# Tuning an antibody Fv against a DUF1653 protein

The target is a DUF1653 domain-containing protein from the Terrabacteria group, and the sequence used may be just one domain of it.

Target: MREIEENKTYRHFKGNVYKVLFIGNDSEKTDENGNPVKVVIYKSNHDGKIWVRPYDNFISKVDKEKYPSAEQEYRFEMVD

Starting Fv: VH: DVQLQESGPSLVKPSQTLSLTCSVTGDSVTTNGWSWIRKFPGNRLEYMGYVSDEGDSYYNPSLKSRISITRDTSKNQYYLDLNSVTTEDTATYYCANRLLYYWGQGTLVTVSA VL: DIVLTQSPATLSVTPGNSVSLSCRASQSIAALLHWYQQKSHESPRLLIKAASTLASGIPSRFSGSGSGTDFTLSINSVETEDFGMYFCQQSFDYPLTFGGGTKLEIK

Predicted structure:
């Protein structure tokens, strides 16, 4: 299982570059064990927008059936 | 294998619009992003912009008022239009994927009266 | 725009010797620096992606290193087909930018 690091730079497989700001908890969603869903809060390098997505989605692999020519194994890969 | 081929005129007059086509095979203009780059005499490379897999475009600010990058999903092609050209736009124009891993062979466009 | 400064502008080498080419970025670009070879009348050919990853089909005598602002392309035991232009390119921020190039020529 991959560990995401705060303050590190990640490249999305489509080419956009982001900085992970925080790992947090969703205040309204829980997982199958009753724990808050973890989220990744990250900032776009290009336009400065701040995004959030579930941690498990952030660490997931590229769907190679949908994107067969993708060069990355993971949707986000650390570049520093 | 992804292949890219530029086509269009090799000579354009000043003040006209330079229009180029990139034909893509081995991948789709709807599942990837695609870029234009040019190389000036003297070996200077300039990134011009891209069209995304969703059809949105990015343009280098140095060209923003003059450039358009579009696509035709039925033909699997994307296009460069550069308005109001001058002799300083003489360059070899390349199409490439958004990450610049695959390049076309390039086409020399000369802007001359 | 992020400026990439390549040095030297020209590098003369006898085949069989090893060389290193430098690319310096005007700000940190993490490891998002790529190297290309371009021979006369050809399109650029990707050699190294993300500072150190050898592109598919590129001989192992090519290698890359660096992170942040200082990057190096190394060619171990230069062969005659290696002469030509070498460019670095950053993908950290838009617009993407290229270095001015290093010409590798026979000594």
């Amino acid at each position: 299982m991959r560990e995401i690091e705060e303050n590190k730079t990640y490249r999305h497989f489509k080419g956009n570059v982001y900085k992970v700001l925080f790992i947090g908890n969703d205040s309204e969603k829980t997982d199958e064990n009753g724990n808050p869903v973890k989220v990744v809060i990250y900032k776009s390098n290009h336009d400065g927008k701040i995004w959030v997505r579930p941690y498990d989605n952030f660490i997931s692999k590229v769907d190679k059936e949908k994107y067969p020519s993708a060069e990355q194994e993971y949707r986000f890969e650390m570049v520093d | 294998d992804v292949q890219l081929q530029e086509s269009g005129p090799s000579l354009v007059k000043p003040s006209q619009t330079l229009s180029l086509t990139c034909s893509v095979t081995g991948d789709s203009v709807t599942t990837n992003g695609w870029s234009w780059i040019r190389k000036f005499p003297g070996n200077r490379l300039e990134y011009m912009g891209y069209v995304s897999d969703e059809g949105d475009s990015y343009y280098n600010p140095s060209l923003k008022s003059r450039i358009s990058i579009t696509r035709d999903t039925s033909k699997n092609q994307y296009y460069l239009d550069l308005n109001s050209v001058t002799t300083e736009d003489t360059a070899t124009y390349y199409c490439a994927n958004r990450l610049l891993y695959y390049w076309g062979q390039g086409t020399l466009v000369t802007v001359s009266a | 725009d992020i400026v990439l400064t390549q040095s030297p502008a020209t590098l003369s080498v006898t085949p069989g010797n090893s060389v290193s080419l430098s690319c310096r970025a005007s700000q940190s670009i993490a490891a998002l620096l790529h190297w290309y070879q371009q021979k006369s009348h050809e399109s650029p050919r990707l050699l190294i992606k993300a500072a150190s990853t050898l592109a598919s089909g590129i001989p192992s005598r090519f290698s890359g290193s660096g992170s942040g602002t200082d990057f190096t392309l190394s060619i171990n035991s230069v062969e005659t087909e290696d002469f030509g232009m070498y460019f670095c390119q950053q993908s950290f921020d838009y617009p993407l930018t290229f270095g001015g190039g290093t010409k590798l020529e026979i000594k």

The target site combines strand residues, including R11, N16 and V17, with loop residues such as K14, N45, H46, S69, E71 and V79. Binder residues are labelled HC (heavy chain) or LC (light chain), and unlabelled residues are the target's. Numbering runs sequentially along each chain.

All structures and outcomes here are computed, and none has been measured. Each variant is built on and compared with the baseline, the best design so far.

## HC R98P

HC R98, in CDR-H3, hydrogen-bonds to N16. With proline there, the predicted interface is far less stable, and the baseline stands. No reliable pose emerges, but proline lacks arginine's hydrogen-bond donors and may also distort the loop.

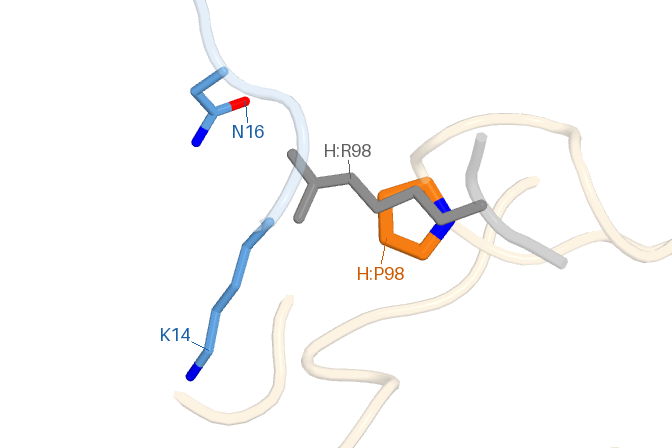
HC R98P near target K14 and N16, with the old side chain gray, the new one orange and target residues blue. Only one of the repeated predictions is pictured each time, with dashes for its possible hydrogen bonds; some don't hold up in repeat predictions, and the text doesn't count them.

## HC N32Q

HC N32, in CDR-H1, hydrogen-bonds to S69. Lengthening it to glutamine is predicted to roughly preserve affinity, and the swap is not kept. The new amide only grazes S69, suggesting that this hydrogen bond contributes little.

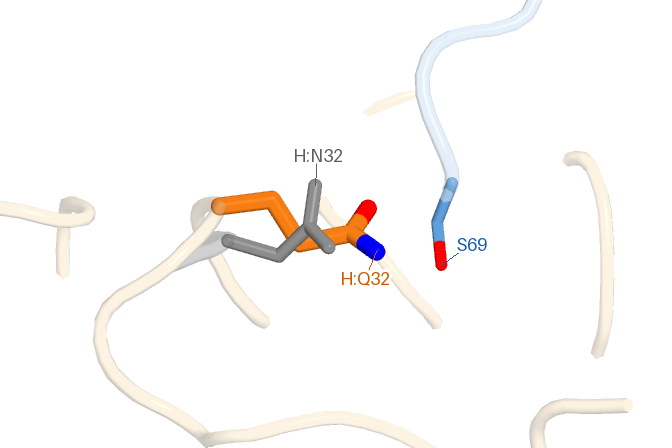
HC N32Q near target S69.

## LC L32N

LC L32, in CDR-L1, rests against R11, V17 and V79. The asparagine variant is expected to engage the target far less strongly than the baseline and is dropped. Its pose is uncertain, but a polar amide is probably a poor partner for two hydrophobic valines.

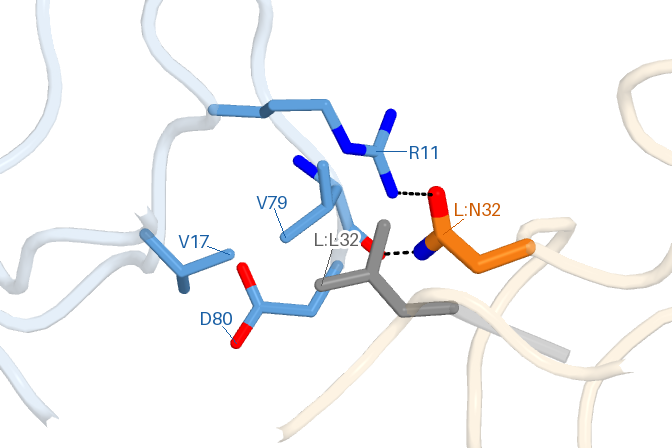
LC L32N near target R11, V17, V79 and D80.

## LC A31T and LC K49Y

LC A31, in CDR-L1, makes a backbone-to-backbone hydrogen bond with V79, while framework residue LC K49 forms a salt bridge with E71. After both swaps, the modelled interface is less stable, so neither is kept.

Threonine retains the backbone bond and adds packing and another hydrogen bond with V79, but tyrosine scarcely contacts E71. The lost charge pair may outweigh those gains, although the swaps are not tested separately.

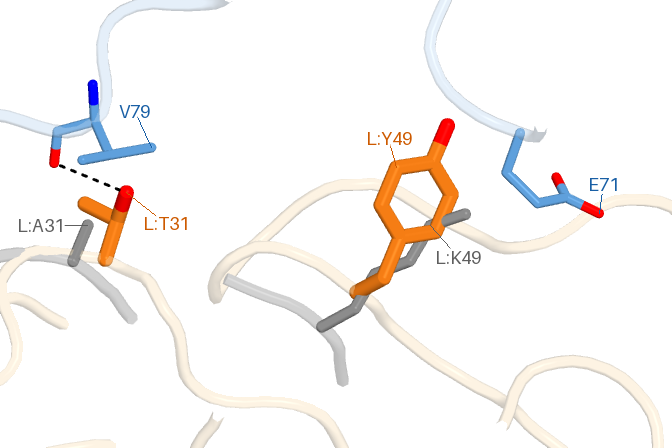
LC A31T and LC K49Y near target E71 and V79.

## HC S52N and LC A30G

HC S52, in CDR-H2, has no consistent target contact, while LC A30, in CDR-L1, lies against V79 and D80. Together, the swaps are predicted to reduce affinity greatly and are discarded. With no trustworthy pose, the cause is unclear: glycine removes a packing methyl group, but the larger asparagine could also interfere.

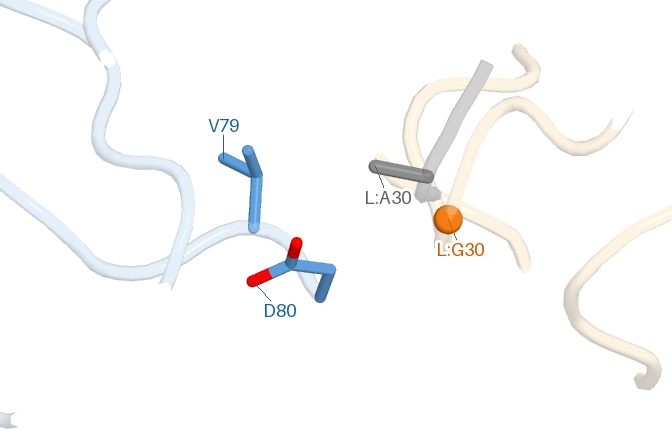
LC A30G near target V79 and D80.

## HC R98S

This variant puts serine in place of HC R98, the partner of N16. It is expected to engage the target far less strongly than the baseline and is set aside. Again, no dependable pose results. Since serine lacks proline's backbone constraints, the two results point to the loss of arginine's reach, charge or hydrogen bonding.

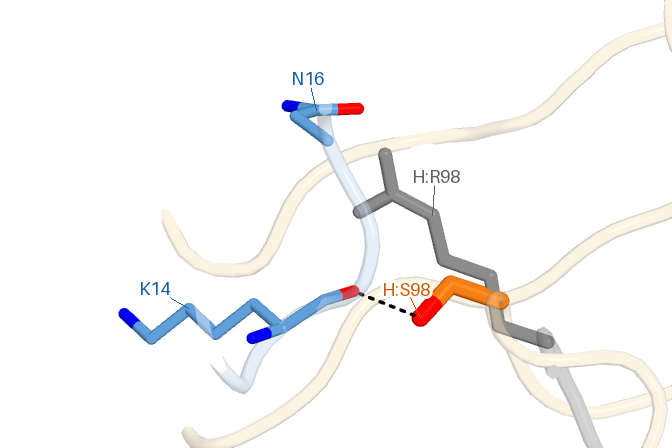
HC R98S near target K14 and N16.

## LC A31R and LC D93Q

LC A31 bonds to V79 through its backbone, and LC D93, in CDR-L3, just brushes N45 and H46. The predicted interface after these swaps is more stable, and this variant becomes the baseline.

Arginine keeps the backbone bond, lies along V79 and hydrogen-bonds to the backbone of M78. Glutamine only skims N45. The contacts suggest arginine as the source of the gain, but this pair alone cannot establish that.

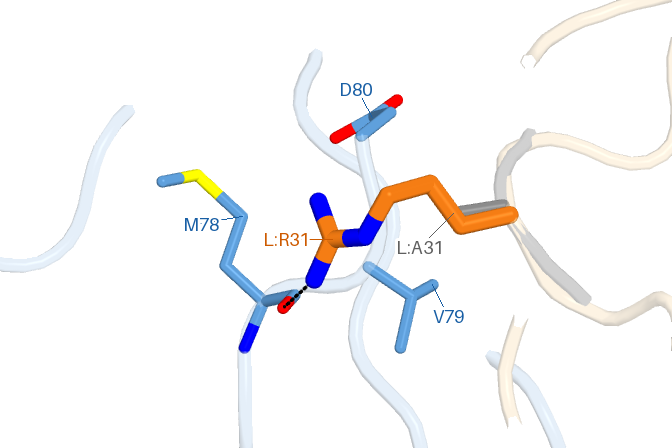
LC A31R near target M78, V79 and D80.

## HC D27Y and LC F92I

HC D27, in CDR-H1, hydrogen-bonds to S69, and LC F92, in CDR-L3, packs against V17 and N45. The pair of swaps is predicted to reduce affinity and is not carried forward.

Tyrosine trades the hydrogen bond for packing with P68 and S69. Isoleucine makes a backbone hydrogen bond to N45 but lacks the ring's packing. Elsewhere, HC T31 gains contact with P68 and HC Y58 loses H46. The new contacts apparently do not repay the losses, and either swap could be responsible.

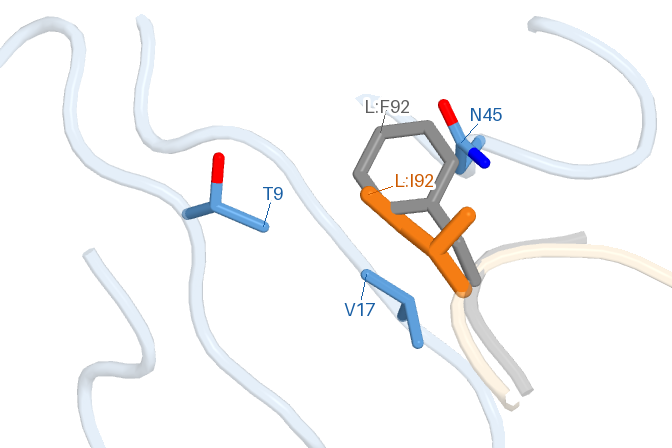
LC F92I near target T9, V17 and N45.

## LC A50L

LC A50, in CDR-L2, makes no lasting contact with the target. The leucine variant is expected to engage the target more strongly and becomes the baseline.

Leucine packs against R11, which also gains a hydrogen bond from HC Y101. Meanwhile, LC A30 loses its packing with V79, and LC F92 with V17. The longer hydrophobic side chain probably helps by covering a part of R11 that alanine cannot reach.

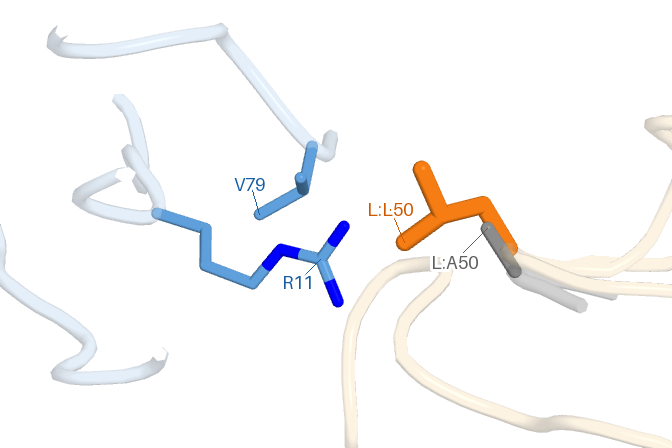
LC A50L near target R11 and V79.

## HC T31N and LC A30G

HC T31, in CDR-H1, grazes K66 and Y67, and LC A30 now only brushes V79 and D80. After both swaps, the modelled interface is far less stable, so the baseline stands.

Those faint contacts persist, and LC F92 loses its packing with N45, which hardly explains so large a drop. Both variants containing LC A30G fare very poorly, perhaps because glycine loosens CDR-L1, but neither isolates it.

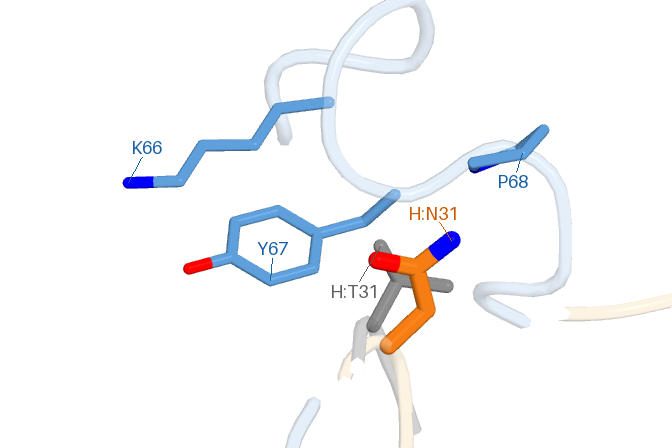
HC T31N near target K66, Y67 and P68.

## HC Y101S

HC Y101, in CDR-H3, hydrogen-bonds to R11 and leans on E71. The swap to serine is predicted to enhance affinity and joins the baseline.

Serine and HC N97 both now hydrogen-bond to E71, which loses its hydrogen bond with HC Y102 and its salt bridge with LC K49. HC E54 also gains a salt bridge with K14. A small hydroxyl-bearing side chain plausibly suits the E71 carboxylate better than a bulky ring, though the wider rearrangement may contribute.

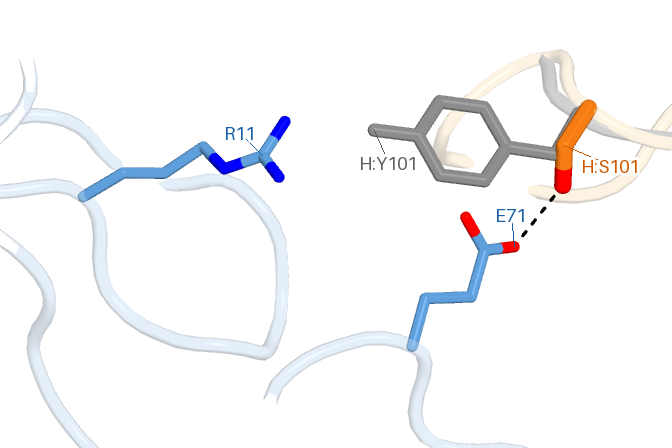
HC Y101S near target R11 and E71.

## LC R31L and LC S91V

LC R31 holds V79 through packing and a backbone bond, while LC S91, in CDR-L3, hardly reaches V17. The double variant is expected to engage the target less strongly than the baseline and is dropped.

Leucine keeps both V79 contacts and adds packing with D80, valine stays marginal, and LC F92 loses its backbone hydrogen bond to N45. The cost may lie in removing a positive charge near acidic D80, disturbing CDR-L3, or both.

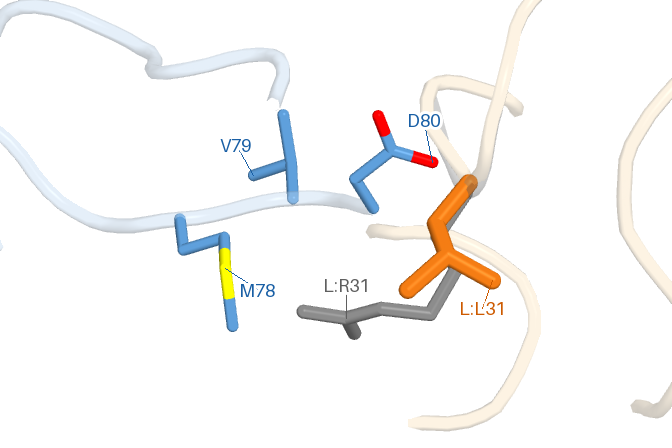
LC R31L near target M78, V79 and D80.

## LC Q93D

LC Q93 now has no consistent target contact. With the original aspartate restored, the predicted interface is about as stable as before, and glutamine stays. Aspartate merely brushes N45 and H46. This neutral reversal supports LC A31R as the useful half of the earlier pair.

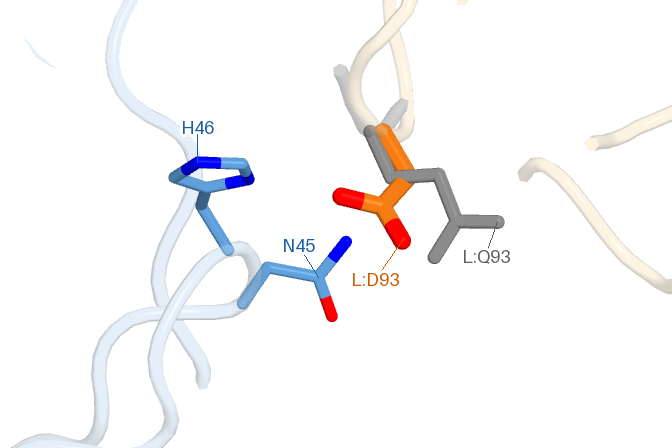
LC Q93D near target N45 and H46.

## LC Y94M

LC Y94, in CDR-L3, makes only glancing contact with H46. Methionine is predicted to roughly preserve affinity and is not adopted. It packs against H46, while HC R98 exchanges a hydrogen bond to the K14 backbone for packing with G15. These changes may offset one another.

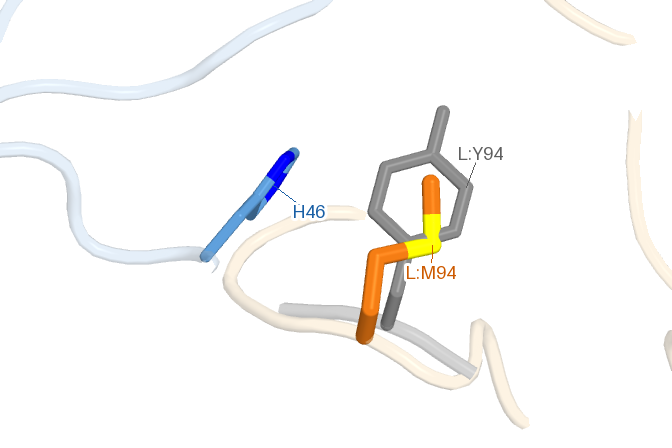
LC Y94M near target H46.

## HC Y50F

HC Y50, in CDR-H2, lightly touches N16. The phenylalanine variant is expected to engage the target about as strongly as the baseline, which is retained. The new ring has no stable target contact, so the missing hydroxyl probably matters little.

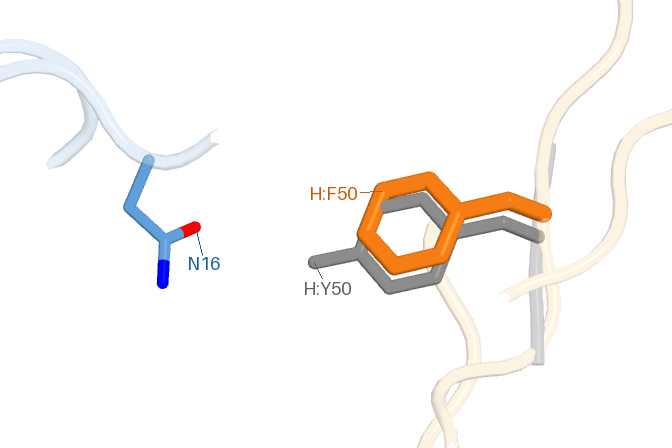
HC Y50F near target N16.

## The final design and the target's preferences

The best design carries LC A31R, LC A50L, LC D93Q and HC Y101S. Its interface is confidently modelled, and it is predicted to bind far better than the starting Fv.

Final Fv: VH: DVQLQESGPSLVKPSQTLSLTCSVTGDSVTTNGWSWIRKFPGNRLEYMGYVSDEGDSYYNPSLKSRISITRDTSKNQYYLDLNSVTTEDTATYYCANRLLSYWGQGTLVTVSA VL: DIVLTQSPATLSVTPGNSVSLSCRASQSIARLLHWYQQKSHESPRLLIKLASTLASGIPSRFSGSGSGTDFTLSINSVETEDFGMYFCQQSFQYPLTFGGGTKLEIK

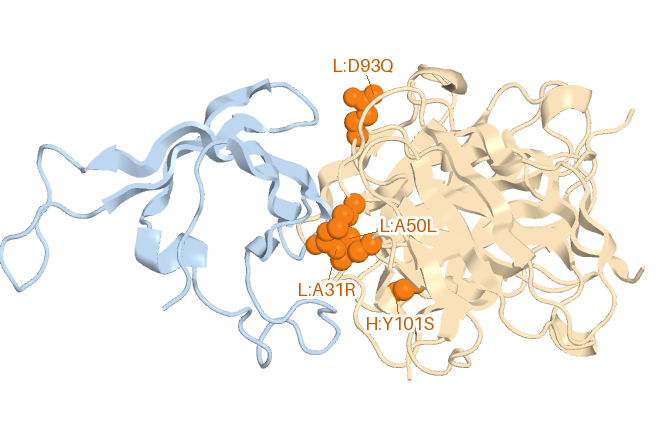
The whole final complex, with the target pale blue, the binder pale orange and side chains that differ from the start as orange spheres.

Around R11, V17 and V79, the predictions favor light-chain packing: leucine at LC 32 and LC 50, and arginine at LC 31, whose backbone also pairs with V79. On the polar part of the site, they favor arginine at HC 98 for N16 and the K14 backbone, and a small hydrogen-bond donor at HC 101, joining HC N97 and HC L99 at E71. Acidic HC D53 and HC E54 pair with K14, and HC Y58 rests against H46, though these three are never varied.

The predictions most clearly disfavor proline or serine at HC 98 and asparagine at LC 32. Paired swaps argue more tentatively against glycine at LC 30, and for keeping the ring of LC F92 beside N45 and the carboxylate of HC D27 beside S69. The swaps tried at HC 32, HC 50, LC 93 and LC 94 make little predicted difference.